The surface this nanobody covered was mostly one helix, where a tryptophan and several small greasy side chains sat among arginines, together with the target's nearby N-terminus and the loop after the helix. The target was a RES domain-containing protein from Pseudomonadota, possibly just one domain of it.

Target sequence: MEVRNTQQRLEVAAIHRWSVAQVRLGLLEESPNWDADSPWHNSRFRDPASGQAWVVYVADHAWSGEVRLLDGRAPG

Starting nanobody: QVKLQQSGGGLVQPGGSLRLSCAASESIRSLDILGWYRQAPGNQRELVATIVEGGLTKYADSVKGRFTISRDNAKNTVYLQMNNLEPGDTAVYYCNLIRMYSRDNLDAYWGQGTQVTVSS

In silico complex, binder last:
Amino acid sequence: MEVRNTQQRLEVAAIHRWSVAQVRLGLLEESPNWDADSPWHNSRFRDPASGQAWVVYVADHAWSGEVRLLDGRAPG
Amino acid sequence: QVKLQQSGGGLVQPGGSLRLSCAASESIRSLDILGWYRQAPGNQRELVATIVEGGLTKYADSVKGRFTISRDNAKNTVYLQMNNLEPGDTAVYYCNLIRMYSRDNLDAYWGQGTQVTVSS
């Protein structure tokens, strides 16, 4: 699995669990509450080796959540 | 306590193949996160491959297309098939099992390490 844009509940959950585990191993950086204006719990994860970053919005009963890739360029 | 027993390393010529095995002392659960990491002298430990629930996989860019992680549920074993090996793949390889109970509570288990040497 590459980390990719997705709104499929099972895939979002798997990427989130993996990302959290890698932070605990010291292999990723986490910025909790990255999107402070969102009503959804979220975190940004960054791989310092590659510079790849993504945000996970955590699923709830009504929404599957989302993984959104963040490129190195701030706009878009 | 999950114990992870590794096997399958060794010395190989460039272009060769090896398969690493990692047997767990207990059943591997569907939500367990399995991975292979490697560390060469003078380098930081790096993720090589991981497999998560649903069979989703992730690979380091340096090994994509050459390495394949897989699991055999009946044998409680995870494998790393390594093809077209290069001298840069020389490292000690560690398997890892992460059992996550909540976002803040997990156990991480590591295998003993196995040396892979690709002679140029």
């Amino acid at each position: 699995m590459e980390v990719r844009n997705t709104q499929q509940r099972l895939e979002v959950a798997a990427i989130h669990r993996w990302s959290v585990a890698q932070v605990r191993l010291g292999l990723l950086e986490e910025s909790p509450n990255w999107d402070a204006d969102s009503p959804w719990h979220n975190s940004r994860f960054r791989d310092p080796a590659s510079g790849q970053a993504w945000v996970v919005y955590v699923a709830d009963h009504a929404w599957s959540g989302e993984v959104r890739l963040l490129d190195g360029r701030a706009p878009g | 306590q999950v114990k992870l027993q590794q096997s399958g390393g060794g010395l190989v010529q460039p272009g060769g193949s090896l398969r690493l095995s990692c047997a767990a002392s207990e059943s591997i659960r569907s939500l367990d996160i399995l991975g292979w990491y490697r560390q060469a002298p003078g380098n930081q430990r790096e993720l090589v491959a991981t497999i998560v629930e649903g069979g989703l996989t992730k690979y380091a860019d340096s090994v994509k297309g050459r390495f394949t992680i897989s699991r055999d549920n009946a044998k409680n074993t995870v494998y790393l098939q390594m093809n077209n090996l290069e001298p840069g793949d020389t490292a000690v390889y560690y398997c890892n099992l992460i059992r996550m109970y909540s976002r803040d509570n997990l156990d991480a288990y590591w295998g003993q390490g196995t040396q892979v040497t690709v002679s140029s």

Every structure and binding effect here was computed, and none was measured in a lab. Residues are numbered sequentially along each chain, not by an antibody scheme. Substitutions were always in the binder, and each was made on, and compared with, the best design so far.

I98→K, in CDR3, appeared to leave predicted affinity far lower. The isoleucine had rested against the target's A21 and L25, and with lysine the complex could not be modelled with confidence. A charge probably had no place on so nonpolar a patch.

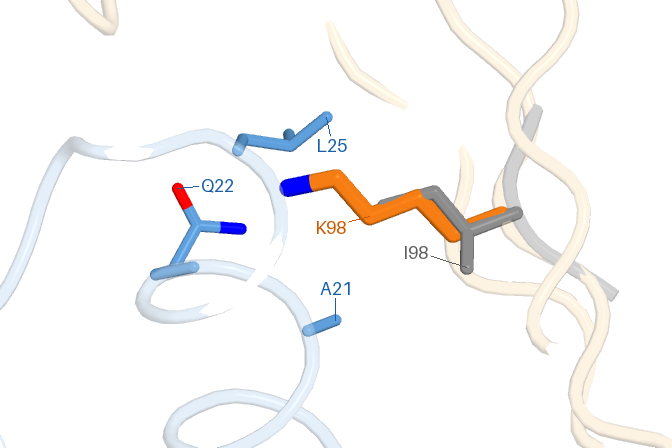
I98→K laid onto the earlier design's pose near target A21, Q22 and L25, with the old side chain gray, the new one orange and target residues blue. Only one of the repeated predictions is pictured each time, with dashes for its possible hydrogen bonds; a bond that most other predictions lack is treated as absent in the text.

The computed effect of L106→H was strongly unfavorable. This CDR3 leucine had lain against the target's A21 and R24, and the variant gave no reliable binding geometry. A polar ring may have been a poor match for an alanine and the greasy stem of an arginine.

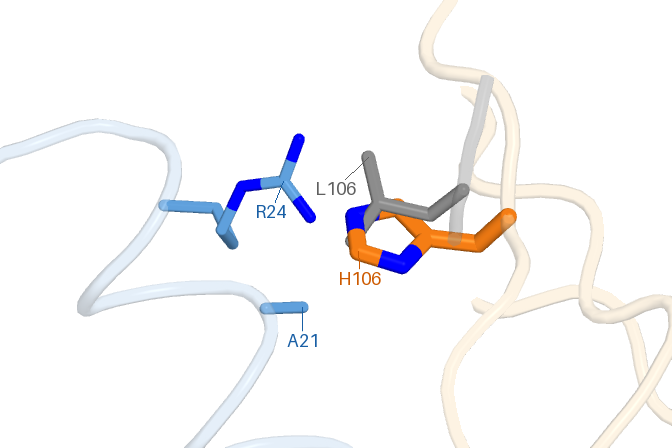
L106→H laid onto the earlier design's pose near target A21 and R24.

Bearing T57→F in CDR2, the binder was predicted to hold the target about as strongly as before. Threonine had grazed the target's M1 and E2, and phenylalanine only grazed E2, so the ring found little to do. The binder's D104 lost a backbone hydrogen bond to target R24, at no evident cost.

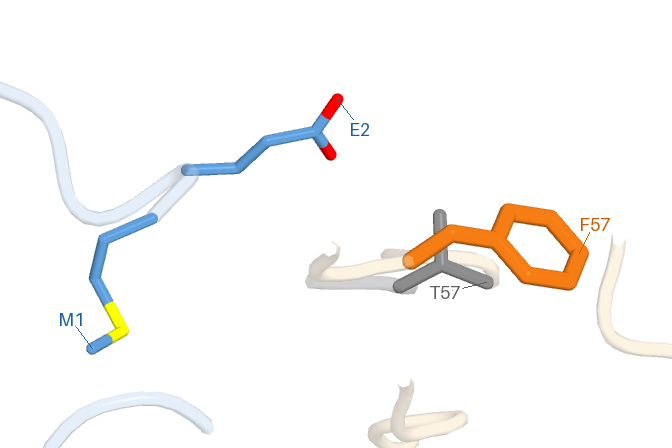
T57→F beside target M1 and E2.

Next came Y59→W, and the prediction was essentially no change in binding. Neither aromatic side chain made lasting contact with the target from this CDR2 position. The starting design remained the best so far.

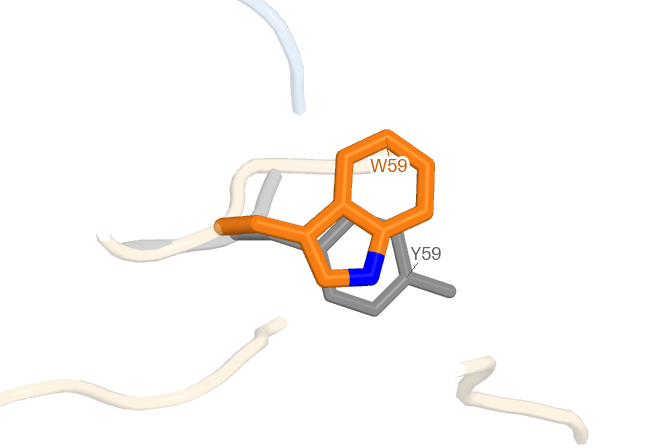
Y59→W, with no target residue close enough to draw.

Within CDR2, K58→R did little to alter predicted affinity. Lysine had leaned on the target's M1 and W18, while arginine leaned on M1 and E2. Exchanging one long, positive side chain for another shuffled the contacts without any apparent profit.

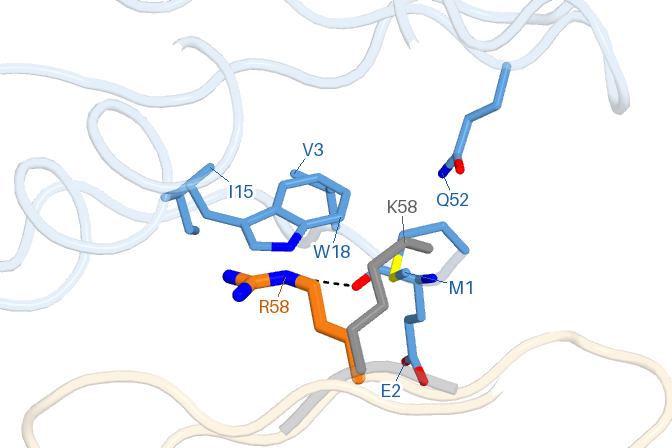
K58→R among target M1, E2, V3, I15, W18 and Q52.

I33→L, in CDR1, seemed to leave modelled affinity where it was. Isoleucine had touched the target's R17 and W18, and leucine kept only R17, while the binder's L47 picked up target M1. A nonpolar residue of the same size was apparently an acceptable stand-in.

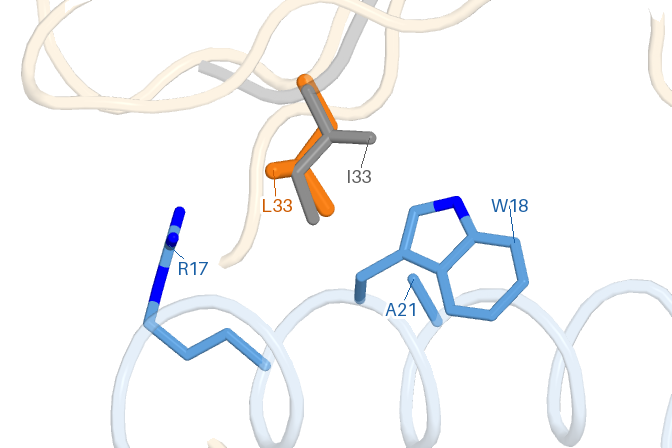
I33→L beside target R17, W18 and A21.

For K58→I, the predicted effect on binding was strongly favorable. Isoleucine met the same target residues as lysine, M1 and W18, but without bringing a charge to them. Since arginine had not helped, a compact hydrophobe probably suited these nonpolar neighbors better. Around it, the binder's L47, V52 and L56 gained contact with target M1, A14 and I15, respectively, though binder I33 let go of target R17. This became the best design so far.

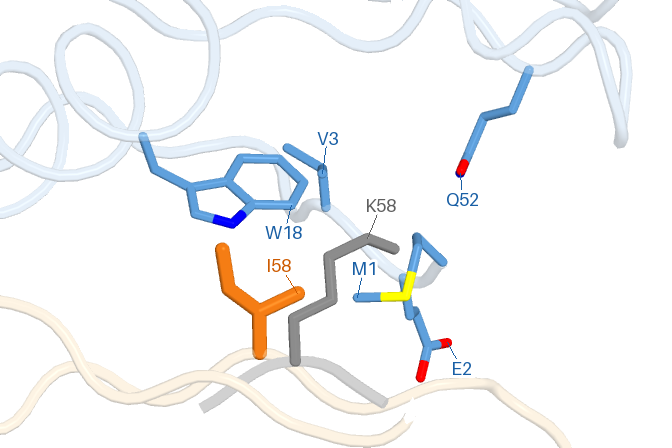
K58→I among target M1, E2, V3, W18 and Q52.

With I33→N added, the binder was expected to bind less strongly. Asparagine still reached the target's W18, but an amide was likely a poorer partner for that ring. The binder's L31 also lost its backbone hydrogen bond to target R17, and binder R103 lost both its contact with target V20 and its salt bridge to E30.

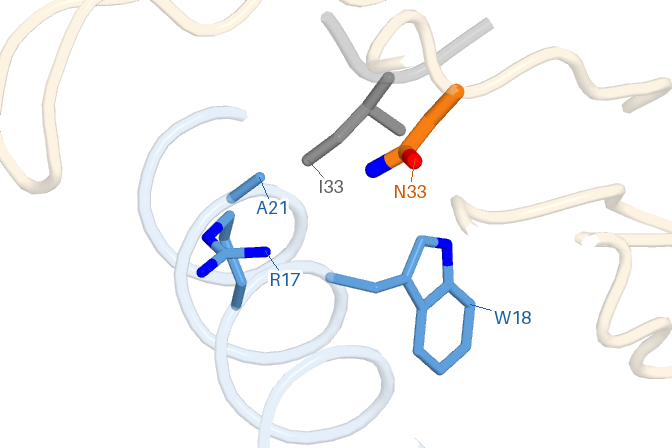
I33→N beside target R17, W18 and A21.

The call on L106→I was that predicted binding stayed about the same. Isoleucine gave up the target's A21 but stayed against R24. Unlike histidine, it preserved the position's aliphatic character, which may have mattered more than exact shape.

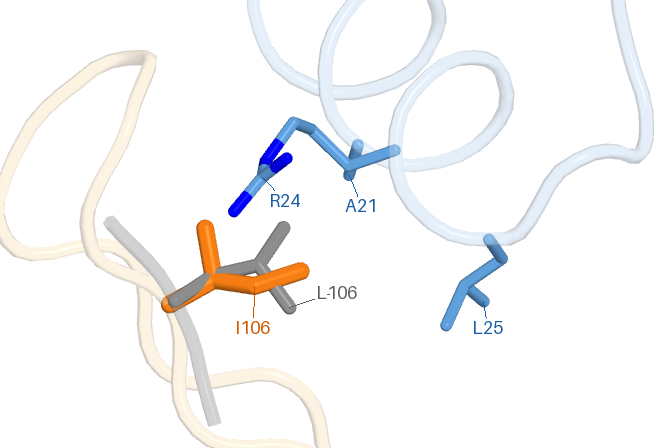
L106→I beside target A21, R24 and L25.

In CDR3, M100→V decreased predicted affinity. Methionine had stretched across the target's R17 and A21, whereas valine reached only R17, and the backbone hydrogen bond from binder L31 to R17 disappeared. Valine was nonpolar but seemingly too short.

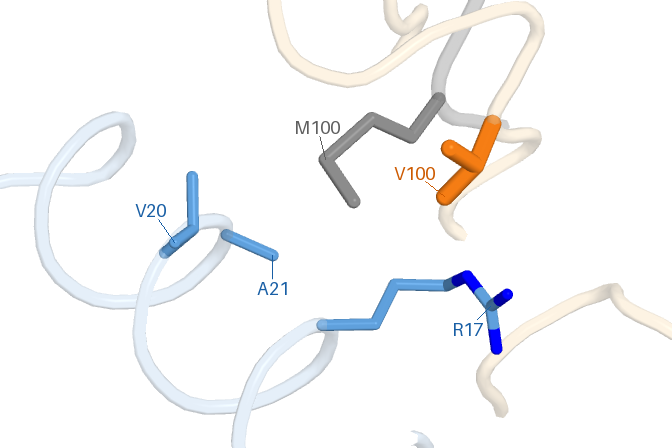
M100→V beside target R17, V20 and A21.

T57→I appeared to leave predicted affinity higher. Neither residue was in steady contact with the target, so direct contacts did not explain the gain. Elsewhere, the binder's T50 formed a hydrogen bond with target W18, and binder Y37 and L56 reached target L25 and A14, respectively. Meanwhile, binder L47 and I58 left target M1, and binder L106 left target A21. The loop may have settled differently, in a way phenylalanine had not prompted in the starting design. The new best design so far carried K58→I + T57→I.

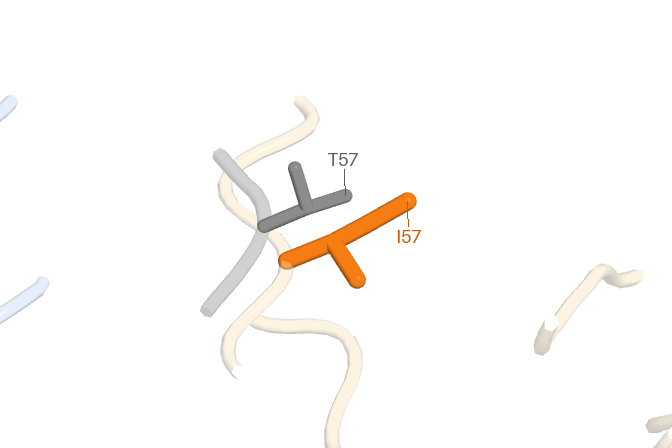
T57→I, with no target residue close enough to draw.

On this background, the computed effect of M100→V was unfavorable. Methionine now spanned the target's R17, V20 and A21, and valine again kept only R17. The binder's R103 lost its salt bridge to target E30, and binder L47 traded target W18 for M1. New contacts from binder I33 to target R17 and from binder L106 to target A21 evidently did not make up for the shorter reach.

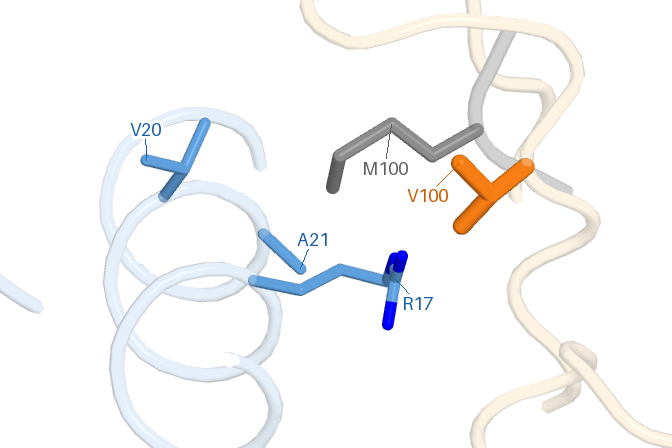
M100→V beside target R17, V20 and A21.

Carrying L106→I on the same background, the binder was predicted to bind with much the same strength. Both side chains lay against the target's R24. The variant added a backbone hydrogen bond to that arginine, and binder L47 regained target M1, but neither brought a clear benefit.

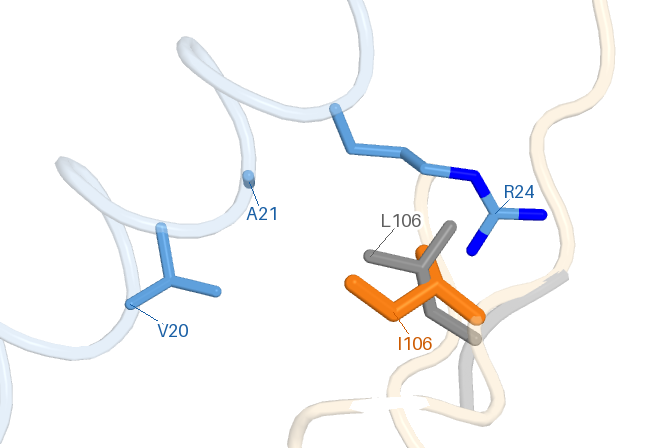
L106→I beside target V20, A21 and R24.

Then came A108→I, which was predicted to enhance binding. This CDR3 alanine had only brushed the target's L25, and isoleucine settled firmly against it. With no other contacts changing, the likeliest explanation was that the larger hydrophobe filled a gap beside the leucine. The best design so far now carried K58→I + T57→I + A108→I.

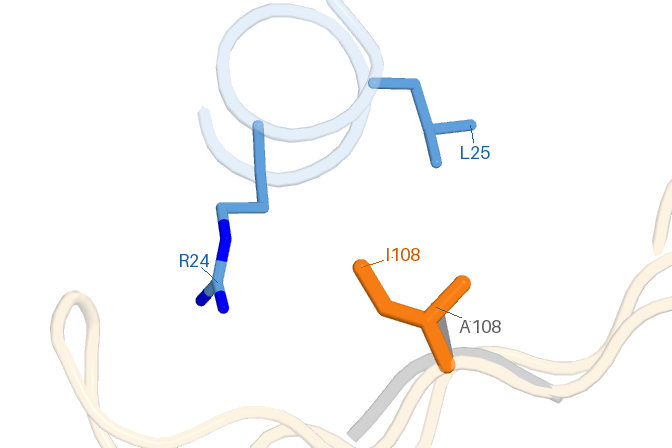
A108→I beside target R24 and L25.

Within that binder, I33→N lowered predicted affinity. Isoleucine had sat against the target's W18, while asparagine only skimmed W18 and A21. The binder's T50 lost its hydrogen bond to W18, although binder L47 gained target M1. The details differed from the earlier asparagine design, but both suggested that this position was better kept nonpolar.

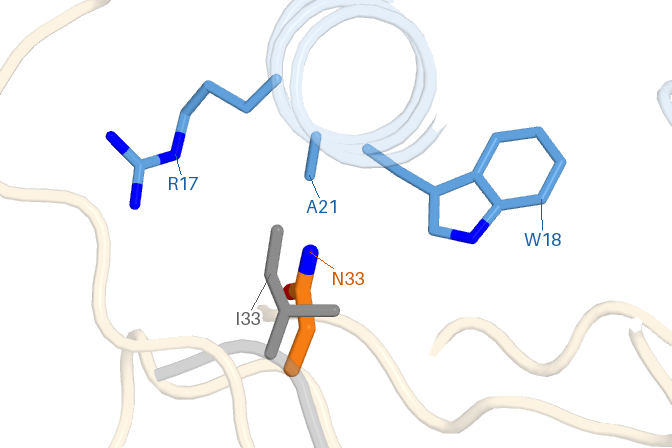
I33→N beside target R17, W18 and A21.

Y59→P seemed to leave predicted affinity about where it was. By now the binder's Y59 made a backbone-to-backbone hydrogen bond with target E2, which proline kept while also nestling against that residue. The binder's V52 lost target A14, and binder E53 no longer pressed against target R17. As with tryptophan, the identity of the side chain appeared to matter little.

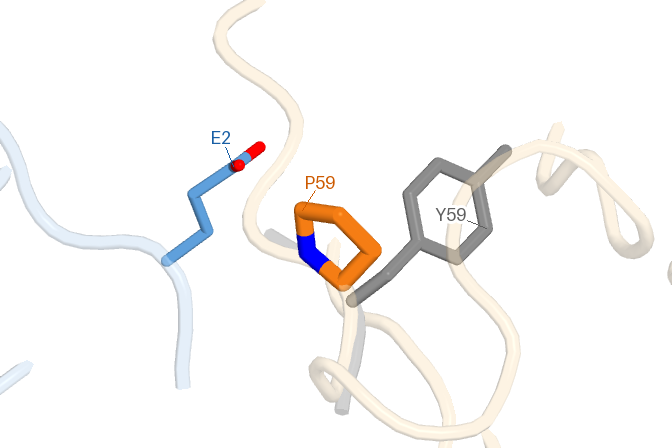
Y59→P beside target E2.

The best design overall was therefore K58→I + T57→I + A108→I. It was predicted to bind far better than the starting nanobody, and its interface was modelled with confidence.

Final sequence: QVKLQQSGGGLVQPGGSLRLSCAASESIRSLDILGWYRQAPGNQRELVATIVEGGLIIYADSVKGRFTISRDNAKNTVYLQMNNLEPGDTAVYYCNLIRMYSRDNLDIYWGQGTQVTVSS

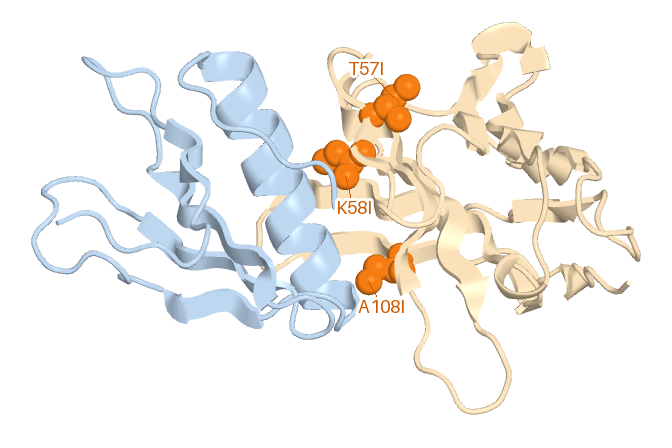
The whole final complex, with the target pale blue, the binder pale orange and the side chains that differ from the start shown as orange spheres.

What the predictions favored against this target was nonpolar cover along its helix. Target W18 was the hub, surrounded by the binder's I33, L47, T50, V52 and I58. Position 58 did much better with isoleucine than with either positive residue, and position 33 accepted isoleucine or leucine. Isoleucine was also preferred at 57, though for no clear reason.

Farther along the helix, the predictions favored aliphatic side chains with enough reach: isoleucine at binder position 98 against target A21 and L25, isoleucine at 108 against L25, methionine at 100 across R17, V20 and A21, and leucine or isoleucine at 106 against R24. Position 59, which held the target through its backbone, was permissive.

Polar contacts ringed this core, including salt bridges from binder E53, K64 and R103 to target R17, E2 and E30, respectively, and a hydrogen bond from binder Y37 to target Q22. None of those binder residues was substituted, so their individual worth remained untested. The changes the predictions warned against were a charge at binder position 98, a polar side chain at 33 or 106, and a shorter one at 100.